Student: The target is a DM2 domain-containing protein from Spermatophyta, the seed plants, and the sequence given may be one domain of it. The binder is a nanobody. Both are numbered sequentially along the chains shown.
Target: MSRVFGGCRVLMAAAKAEAASPAPEKMKSGLLKPQSISPALKKFVGVPEISRNEAVKKIWEHIKLNQLQDPANKRQIHCDDKLKSILDGRDKVGMFEISGLLASHFPKRK
Starting nanobody, the first parent sequence: DVQLVESGGGLVQPGGSLRLSCAASESGFFVFFMAWYRQGPGEQRELVAVIDVDGRSDYADSVKGRFTISRDNAKNMVYLLMSNLRPEDTAVYYCNRLGFGPWGQGTQVTVSS

Predicted complex (target, then binder):
Amino acid sequence: MSRVFGGCRVLMAAAKAEAASPAPEKMKSGLLKPQSISPALKKFVGVPEISRNEAVKKIWEHIKLNQLQDPANKRQIHCDDKLKSILDGRDKVGMFEISGLLASHFPKRK
Amino acid sequence: DVQLVESGGGLVQPGGSLRLSCAASESGFFVFFMAWYRQGPGEQRELVAVIDVDGRSDYADSVKGRFTISRDNAKNMVYLLMSNLRPEDTAVYYCNRLGFGPWGQGTQVTVSS
């Protein structure tokens, strides 16, 4: 006799369907376009071109991995040496300051 | 984990309007571009609208002029105002940070006479 139904436990939690990966971006938009970036940002992200949103995503991956958010104030980021190299040497930055500080690493927008 | 809850879907007649809402679990969500996607019956999920941190937006050609994405960072909300709805807009609509998974359950929009 085979085992009892394998889904009888809270298998939704244990065998939960991992949500599908992000849908491909098929929209033609300048907001989505990878651009050439500064040498410092290239060193940080590891690619020669990247979109602004993807650069922010890589920065936040780094912040989370290294636990750089202030535990008492998650809006404040304590920069390590890698972040300082691309965020104007700042020791601390606000979470909403990051996109503006990245502007110097990208070509100027029209 | 960041949580997203879509709402505001429903049954509407052609030419009608709906406003979809997306609530995020934390305020830091809005350091990213935000997007609405949709998945029609038997179709792949497609990006329909995007909005950057500064409020600039863009749209798929099929919805341009009819849909408006907006964000309210103070309320941890993203919206999609849909106007002049057509039967081909029938889909489950999902919000997310642009380029992220996993997906929420979405909100069903049905445009039918």
These effects are what a structure prediction model expects, and real binding may differ. The first design makes three substitutions: Tyr59Phe in CDR2, with Gly99Ile and Phe100Tyr in CDR3. In the computational model, do they tighten or loosen the complex with the target?

Tutor: They loosen it, and the predicted loss is large. In the parent sequence, the binder's Phe100 lies against the target's Lys57, the backbone of Gly99 hydrogen-bonds to that same lysine, and Tyr59 only grazes the target's Met27. With all three changed, the model no longer settles on a reliable placement, so there are no new contacts to read. Isoleucine is much bulkier than glycine and may crowd the loop, but this design can't say which substitution does the harm. The parent sequence stays as it was.

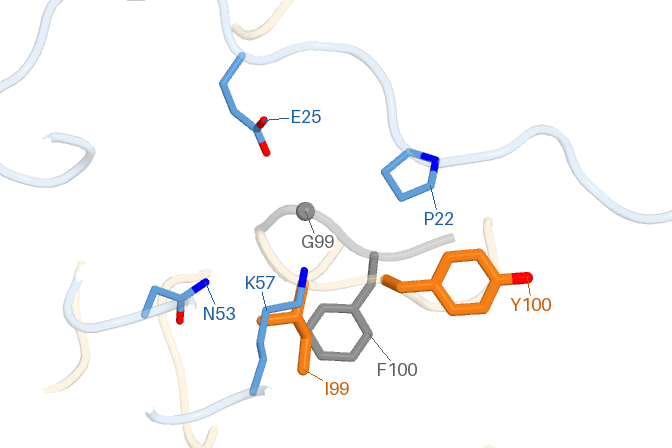
Gly99Ile and Phe100Tyr laid onto the earlier design's pose, with the old side chains gray, the new ones orange, and target residues Pro22, Glu25, Asn53 and Lys57 blue. Throughout, dashed lines are the polar contacts of just the one model drawn; the discussion ignores those that don't recur across predictions.

Student: The next design pairs Phe33Asn in CDR1 with Tyr59Gln in CDR2. Might this variant be expected to bind the target more poorly?

Tutor: Yes, much poorer binding is expected. Phe33 of the parent sequence sits against the target's Leu31 and Asn53, and its backbone hydrogen-bonds to Asn53. Tyr59 has only a marginal contact with Met27. The variant gives no dependable pose. Asparagine is smaller and polar, so it probably makes a poor partner for Leu31, though the glutamine at 59 may share the blame. Neither substitution is kept.

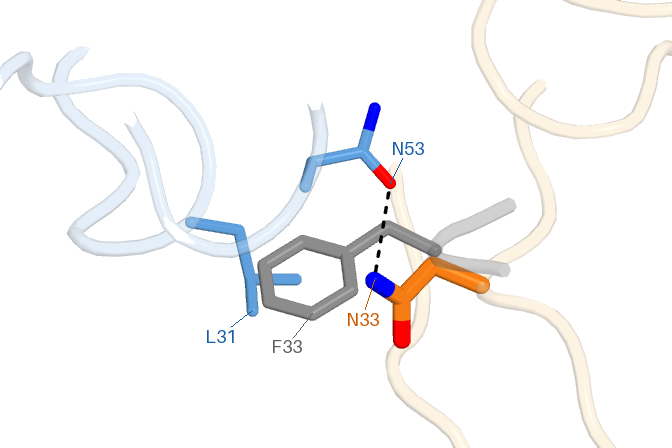
Phe33Asn, shown with target residues Leu31 and Asn53.

Student: Now Phe100Tyr in CDR3 on its own. Is this variant worth pursuing for binding?

Tutor: No, it is predicted to bind far worse. Phe100 rests on the target's Lys57, and once it becomes tyrosine the model can't place the complex with any certainty. The two side chains differ only by a hydroxyl group, so the likely inference is that this spot tolerates added polarity badly. The result also shows that this one substitution is enough to spoil the parent sequence, which stays unchanged.

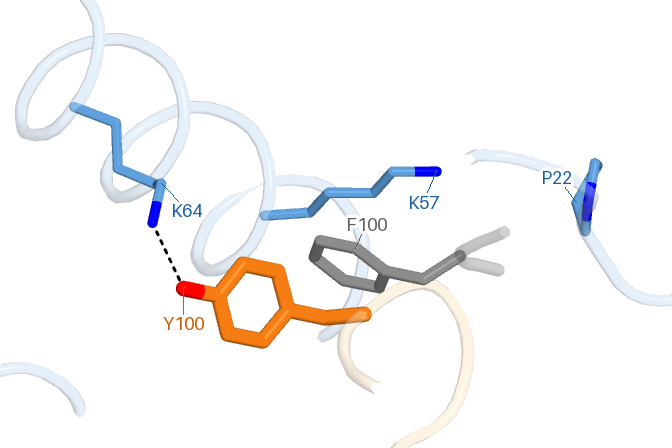
Phe100Tyr, shown with target residues Pro22, Lys57 and Lys64.

Student: The following design combines Phe32Trp in CDR1 with Gly99Phe in CDR3. How would you characterise its binding outcome?

Tutor: Severely impaired binding, according to the prediction. In the parent sequence, Phe32 contacts the target's Val56, Lys57 and Trp60, while Gly99 offers its backbone to Lys57 as a hydrogen-bonding partner. Both replacements are larger, and the modelled complex loses its definition. Too much bulk is a plausible cause, but the pair doesn't reveal whether the tryptophan, the phenylalanine or both are at fault. The parent sequence carries on without them.

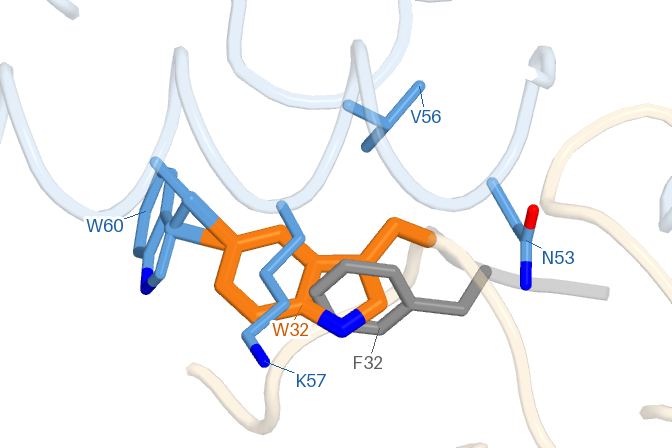
Phe32Trp, shown with target residues Asn53, Val56, Lys57 and Trp60.

Student: Next comes a single substitution in CDR3, Gly101Glu. Is the binder improved by it?

Tutor: It appears not; the model expects binding to worsen greatly. Gly101 has only slight contact with the target's Ala20 and Pro22, yet replacing it leaves the model without a trustworthy pose. Glutamate brings both size and a negative charge to a place beside two nonpolar residues, which probably suits neither the space nor the surroundings. Glycine stays at 101.

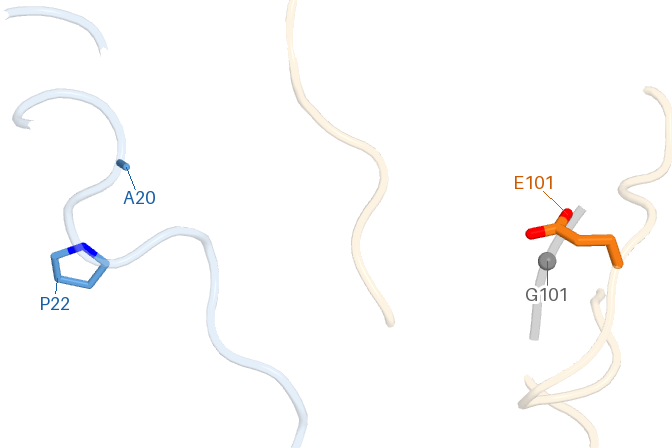
Gly101Glu, shown with target residues Ala20 and Pro22.

Student: This design has Gly28Ser in CDR1 and Leu98Val in CDR3. Can you tell me whether the pair improves or worsens binding to the target?

Tutor: The prediction is that it improves binding. Gly28 makes only marginal contact with the target's Met95, whereas Ser28 rests properly against it. Val98 keeps the backbone hydrogen bond to Asn53 that Leu98 made. Elsewhere, the binder's Val50 gains contact with Met27, while its Trp103 loses contact with Pro22. A serine side chain gives Met95 something to touch where glycine has none, which may help, but the two substitutions aren't separated. Both are carried forward into a new parent sequence.

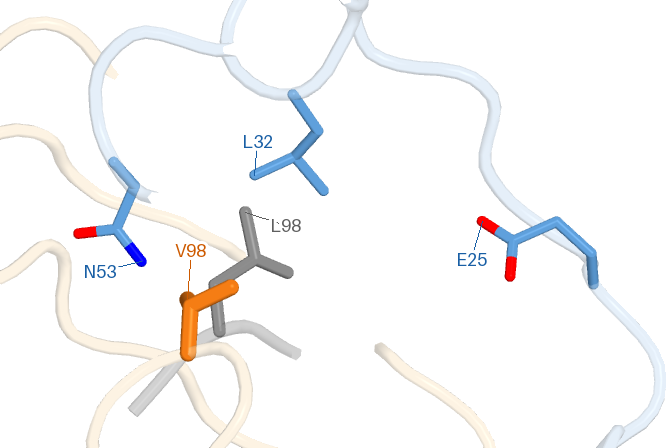
Leu98Val, shown with target residues Glu25, Leu32 and Asn53.

Student: On that new parent sequence, Val31Ile is tried in CDR1. Does it tighten or loosen the modelled complex?

Tutor: It tightens the complex, by the model's reckoning. Val31 already touches the target's Trp60, Met95 and Phe96. Ile31 keeps all three and adds Val56, and the neighbouring Ser28 now reaches Trp60 too. The extra carbon probably fills more of this nonpolar surface. Ile31 joins the parent sequence.

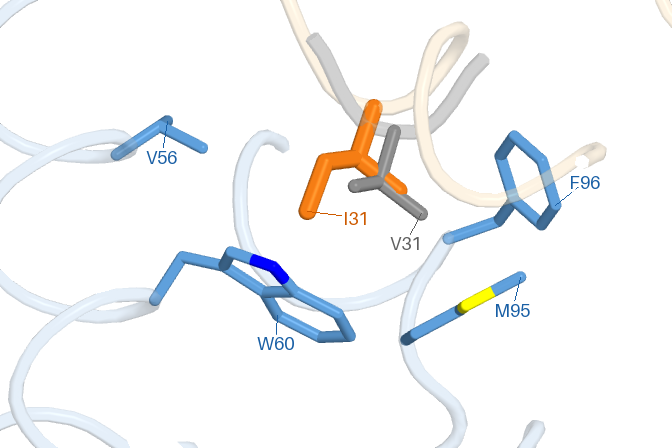
Val31Ile, shown with target residues Val56, Trp60, Met95 and Phe96.

Student: Phe100Tyr comes back, this time alone on the updated parent sequence. Might it be expected to bind more poorly?

Tutor: Yes, poorer binding is expected, though the drop is less drastic than on the starting sequence. Here the model does hold a pose, and Tyr100 still lies against the target's Lys57. The recorded difference is elsewhere: the binder's Phe33 loses its contact with Leu32. The added hydroxyl again seems unwelcome, although the contacts at 100 itself don't show why. Phe100 is retained.

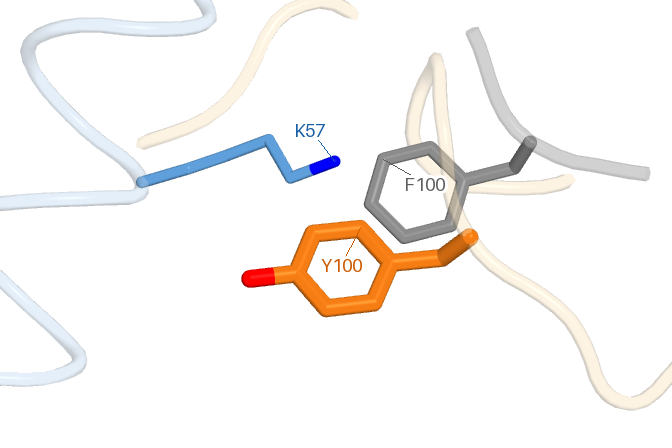
Phe100Tyr on the updated parent sequence, shown with target residue Lys57.

Student: The next design changes three CDR1 residues: Ser27Met, Ser28Leu and Phe33Asp. Is this variant worth pursuing for binding?

Tutor: No, it is predicted to bind far worse. In the parent sequence, Ser27 hydrogen-bonds to the target's Arg75, Ser28 touches Trp60 and Met95, and Phe33 sits against Leu31, Leu32 and Asn53 while its backbone hydrogen-bonds to Asn53. None of this can be traced in the variant, whose pose is unreliable. A negative charge facing two leucines is a likely problem, but the other two substitutions could contribute. All three are dropped.

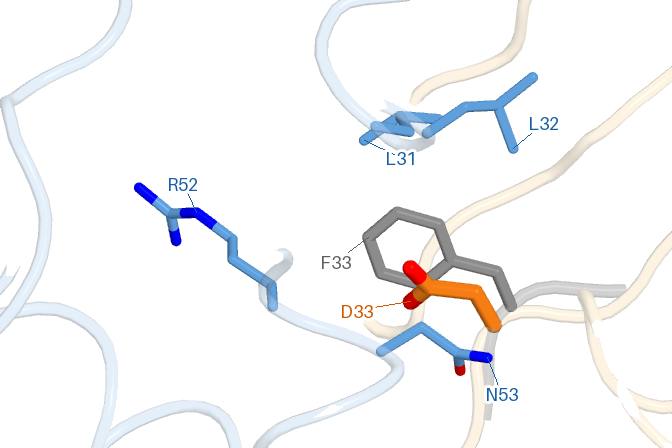
Phe33Asp, shown with target residues Leu31, Leu32, Arg52 and Asn53.

Student: Another three-way design: Phe29Ala and Phe33Ile in CDR1, with Ser57Thr in CDR2. How would you characterise the outcome?

Tutor: Improved binding, as predicted. Ile33 preserves everything Phe33 did: contact with the target's Leu31, Leu32 and Asn53, plus the backbone hydrogen bond to Asn53. Residue 29 has no steady contact with the target before or after, and residue 57 merely brushes Leu31 in both versions. The one listed gain is the binder's Val98 meeting Leu32. Isoleucine is nonpolar, like phenylalanine, which may be why it is accepted beside the leucines. The contacts don't reveal which substitution brings the benefit, so all three enter the parent sequence together.

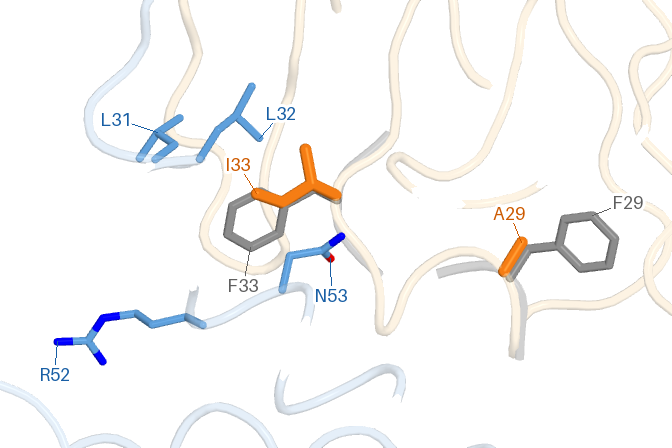
Phe33Ile and Phe29Ala, shown with target residues Leu31, Leu32, Arg52 and Asn53.

Student: Ser27Asp in CDR1 is next. Is the binder improved by it?

Tutor: It appears not; predicted binding hardly changes. Ser27 hydrogen-bonds to the target's Arg75. Asp27 forms a salt bridge with that arginine instead, and also touches Phe96. Opposite charges suit each other, but the salt bridge may largely replace what the hydrogen bond already supplied. The parent sequence keeps Ser27.

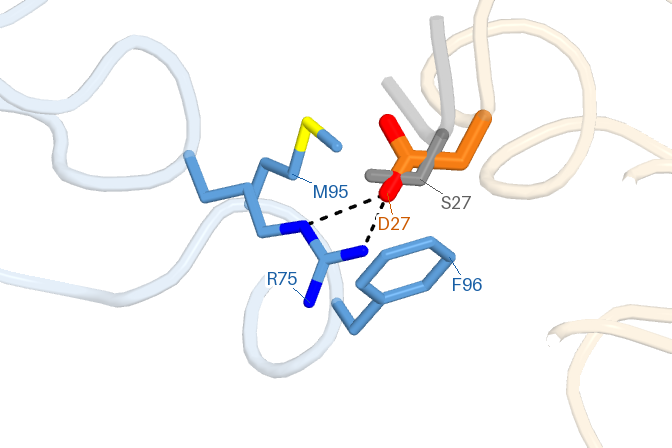
Ser27Asp, shown with target residues Arg75, Met95 and Phe96.

Student: Now Ile31Leu, also in CDR1. Does it improve or worsen binding?

Tutor: Neither; it looks neutral in the prediction. Leu31 still contacts the target's Trp60, Met95 and Phe96 but gives up Val56, and the binder's Phe30 loses its contact with Phe96. Leucine and isoleucine are equally nonpolar and the same size, which probably explains why the model tolerates the swap despite those losses. Ile31 stays.

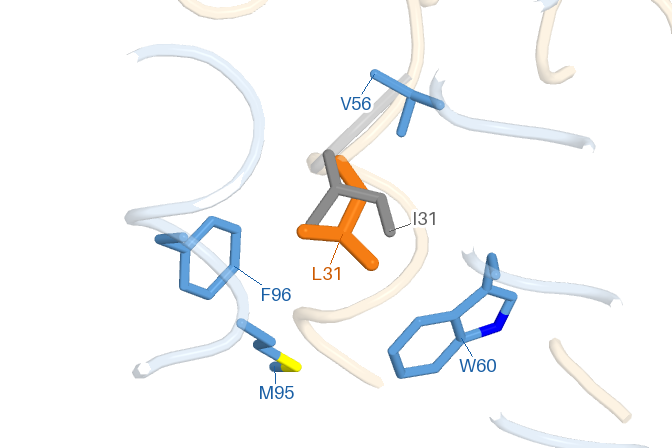
Ile31Leu, with the old binder laid onto the new pose, shown with target residues Val56, Trp60, Met95 and Phe96.

Student: This design joins Ile31Gly and Ile33Val in CDR1 to Phe100His in CDR3. Does the trio tighten or loosen the modelled complex?

Tutor: It loosens the complex, and by a wide margin in the model. Gly31 is left with only faint contact with the target's Val56, Trp60, Met95 and Phe96. Val33 keeps Asn53 and its backbone hydrogen bond there but loses both leucines, Leu31 and Leu32. His100 still rests on Lys57. Ser28 also lets go of Met95. New contacts appear, including a salt bridge from the binder's Glu26 to Lys64, yet they evidently don't compensate. Lost nonpolar bulk is a reasonable suspect, though three substitutions are mixed here. None is adopted.

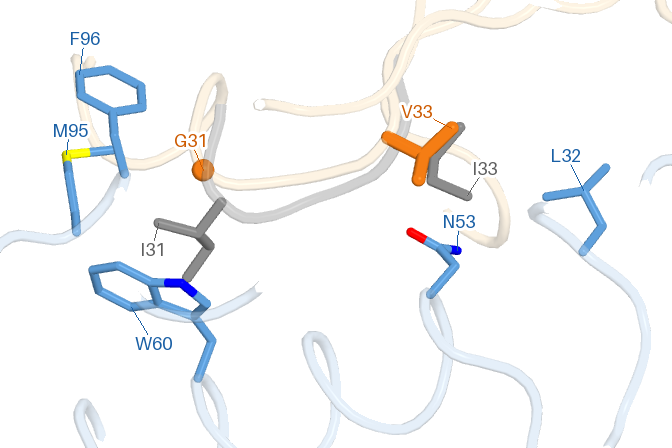
Ile31Gly and Ile33Val, with the old binder laid onto the new pose, shown with target residues Leu32, Asn53, Trp60, Met95 and Phe96.

Student: Thr57Leu in CDR2 follows. Might it be expected to bind more poorly?

Tutor: No; binding should be similar, on the model's estimate. Thr57 has a glancing contact with the target's Leu31, and Leu57 has the same. A more greasy side chain could in principle favor a leucine, but with so little contact there is probably not much to gain. Thr57 remains.

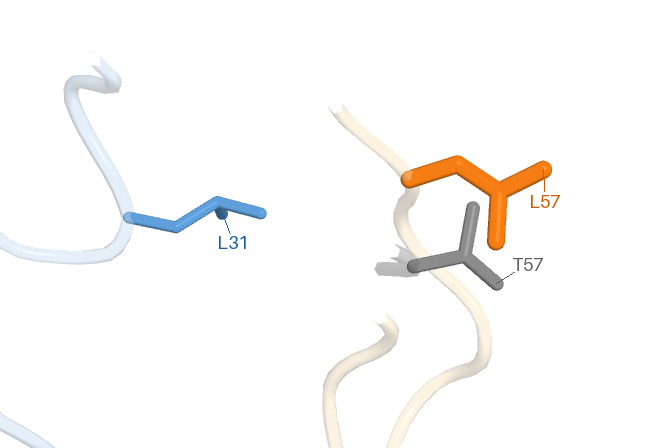
Thr57Leu, shown with target residue Leu31.

Student: Next is Tyr59Phe in CDR2, by itself. Is it worth pursuing for binding?

Tutor: Not for binding; it is predicted to make no real difference. Tyrosine and phenylalanine alike just skim the target's Met27, so losing the hydroxyl probably costs nothing that matters at the interface. Tyr59 is kept.

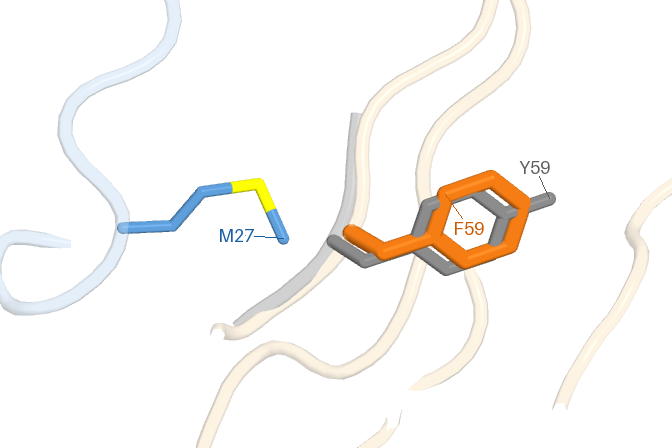
Tyr59Phe, shown with target residue Met27.

Student: And Ile31Gly in CDR1, alone this time. How would you characterise it?

Tutor: Severely impaired binding, in the model's view. Glycine retains only traces of the contacts with the target's Val56, Trp60, Met95 and Phe96, and the whole binder shifts. Ser27 loses its hydrogen bond to Arg75, Ser28 its contact with Met95, and Ile33 its backbone hydrogen bond to Asn53. The binder's Asp52 and Val53 pick up new contacts, which don't make up for this. Removing the side chain probably takes away an anchor, and here the loss belongs to this substitution alone. Ile31 stays in the parent sequence.

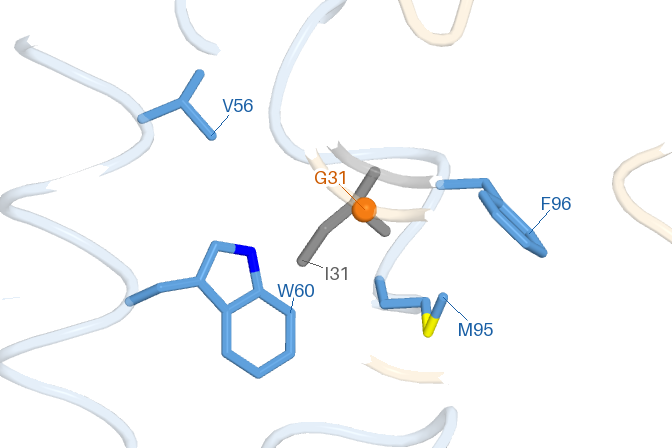
Ile31Gly, shown with target residues Val56, Trp60, Met95 and Phe96.

Student: So which design ends up best, and what does this target want from a binder?

Tutor: The best is the parent sequence as it now stands, carrying Gly28Ser, Phe29Ala, Val31Ile, Phe33Ile, Ser57Thr and Leu98Val. It is predicted to bind far better than the starting nanobody.
Final nanobody: DVQLVESGGGLVQPGGSLRLSCAASESSAFIFIMAWYRQGPGEQRELVAVIDVDGRTDYADSVKGRFTISRDNAKNMVYLLMSNLRPEDTAVYYCNRVGFGPWGQGTQVTVSS

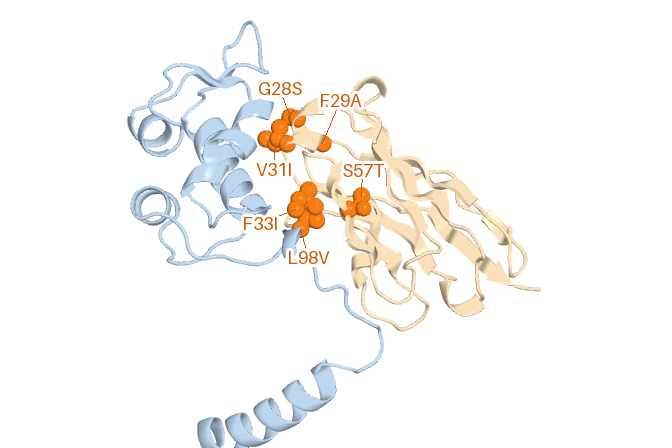
The whole final complex, with the target pale blue, the binder pale orange, and the side chains that differ from the start as orange spheres.

Tutor: The predictions favor a nonpolar CDR1 set against the target's own nonpolar patch. Position 31 is the clearest case: it wants a branched, nonpolar side chain facing Val56, Trp60, Met95 and Phe96. Isoleucine beats valine, leucine matches isoleucine, and glycine is very costly. Position 33 faces Leu31, Leu32 and Asn53, and appears to want a nonpolar residue such as phenylalanine or isoleucine. The designs with asparagine or aspartate there fail, though always alongside other substitutions.

At position 100, beside Lys57, the advice is to keep phenylalanine, since tyrosine alone is harmful on two different parent sequences. Position 101 is best left as glycine; glutamate there is badly tolerated. Position 99, whose backbone hydrogen-bonds to Lys57, is probably best left as glycine too, but its bulky replacements were only tried in combination. Position 98 accepts valine, which keeps the backbone hydrogen bond to Asn53.

Position 27 needs a polar partner for Arg75, and serine and aspartate serve about equally well. Serine at 28 goes with better predicted binding, without proof that it is the cause. Positions 57 and 59 lie at the margin, where the single substitutions tried change little, so effort is better spent elsewhere. Above all, the predictions advise against stripping nonpolar bulk from position 31, or adding charge or polarity where the binder meets nonpolar target residues.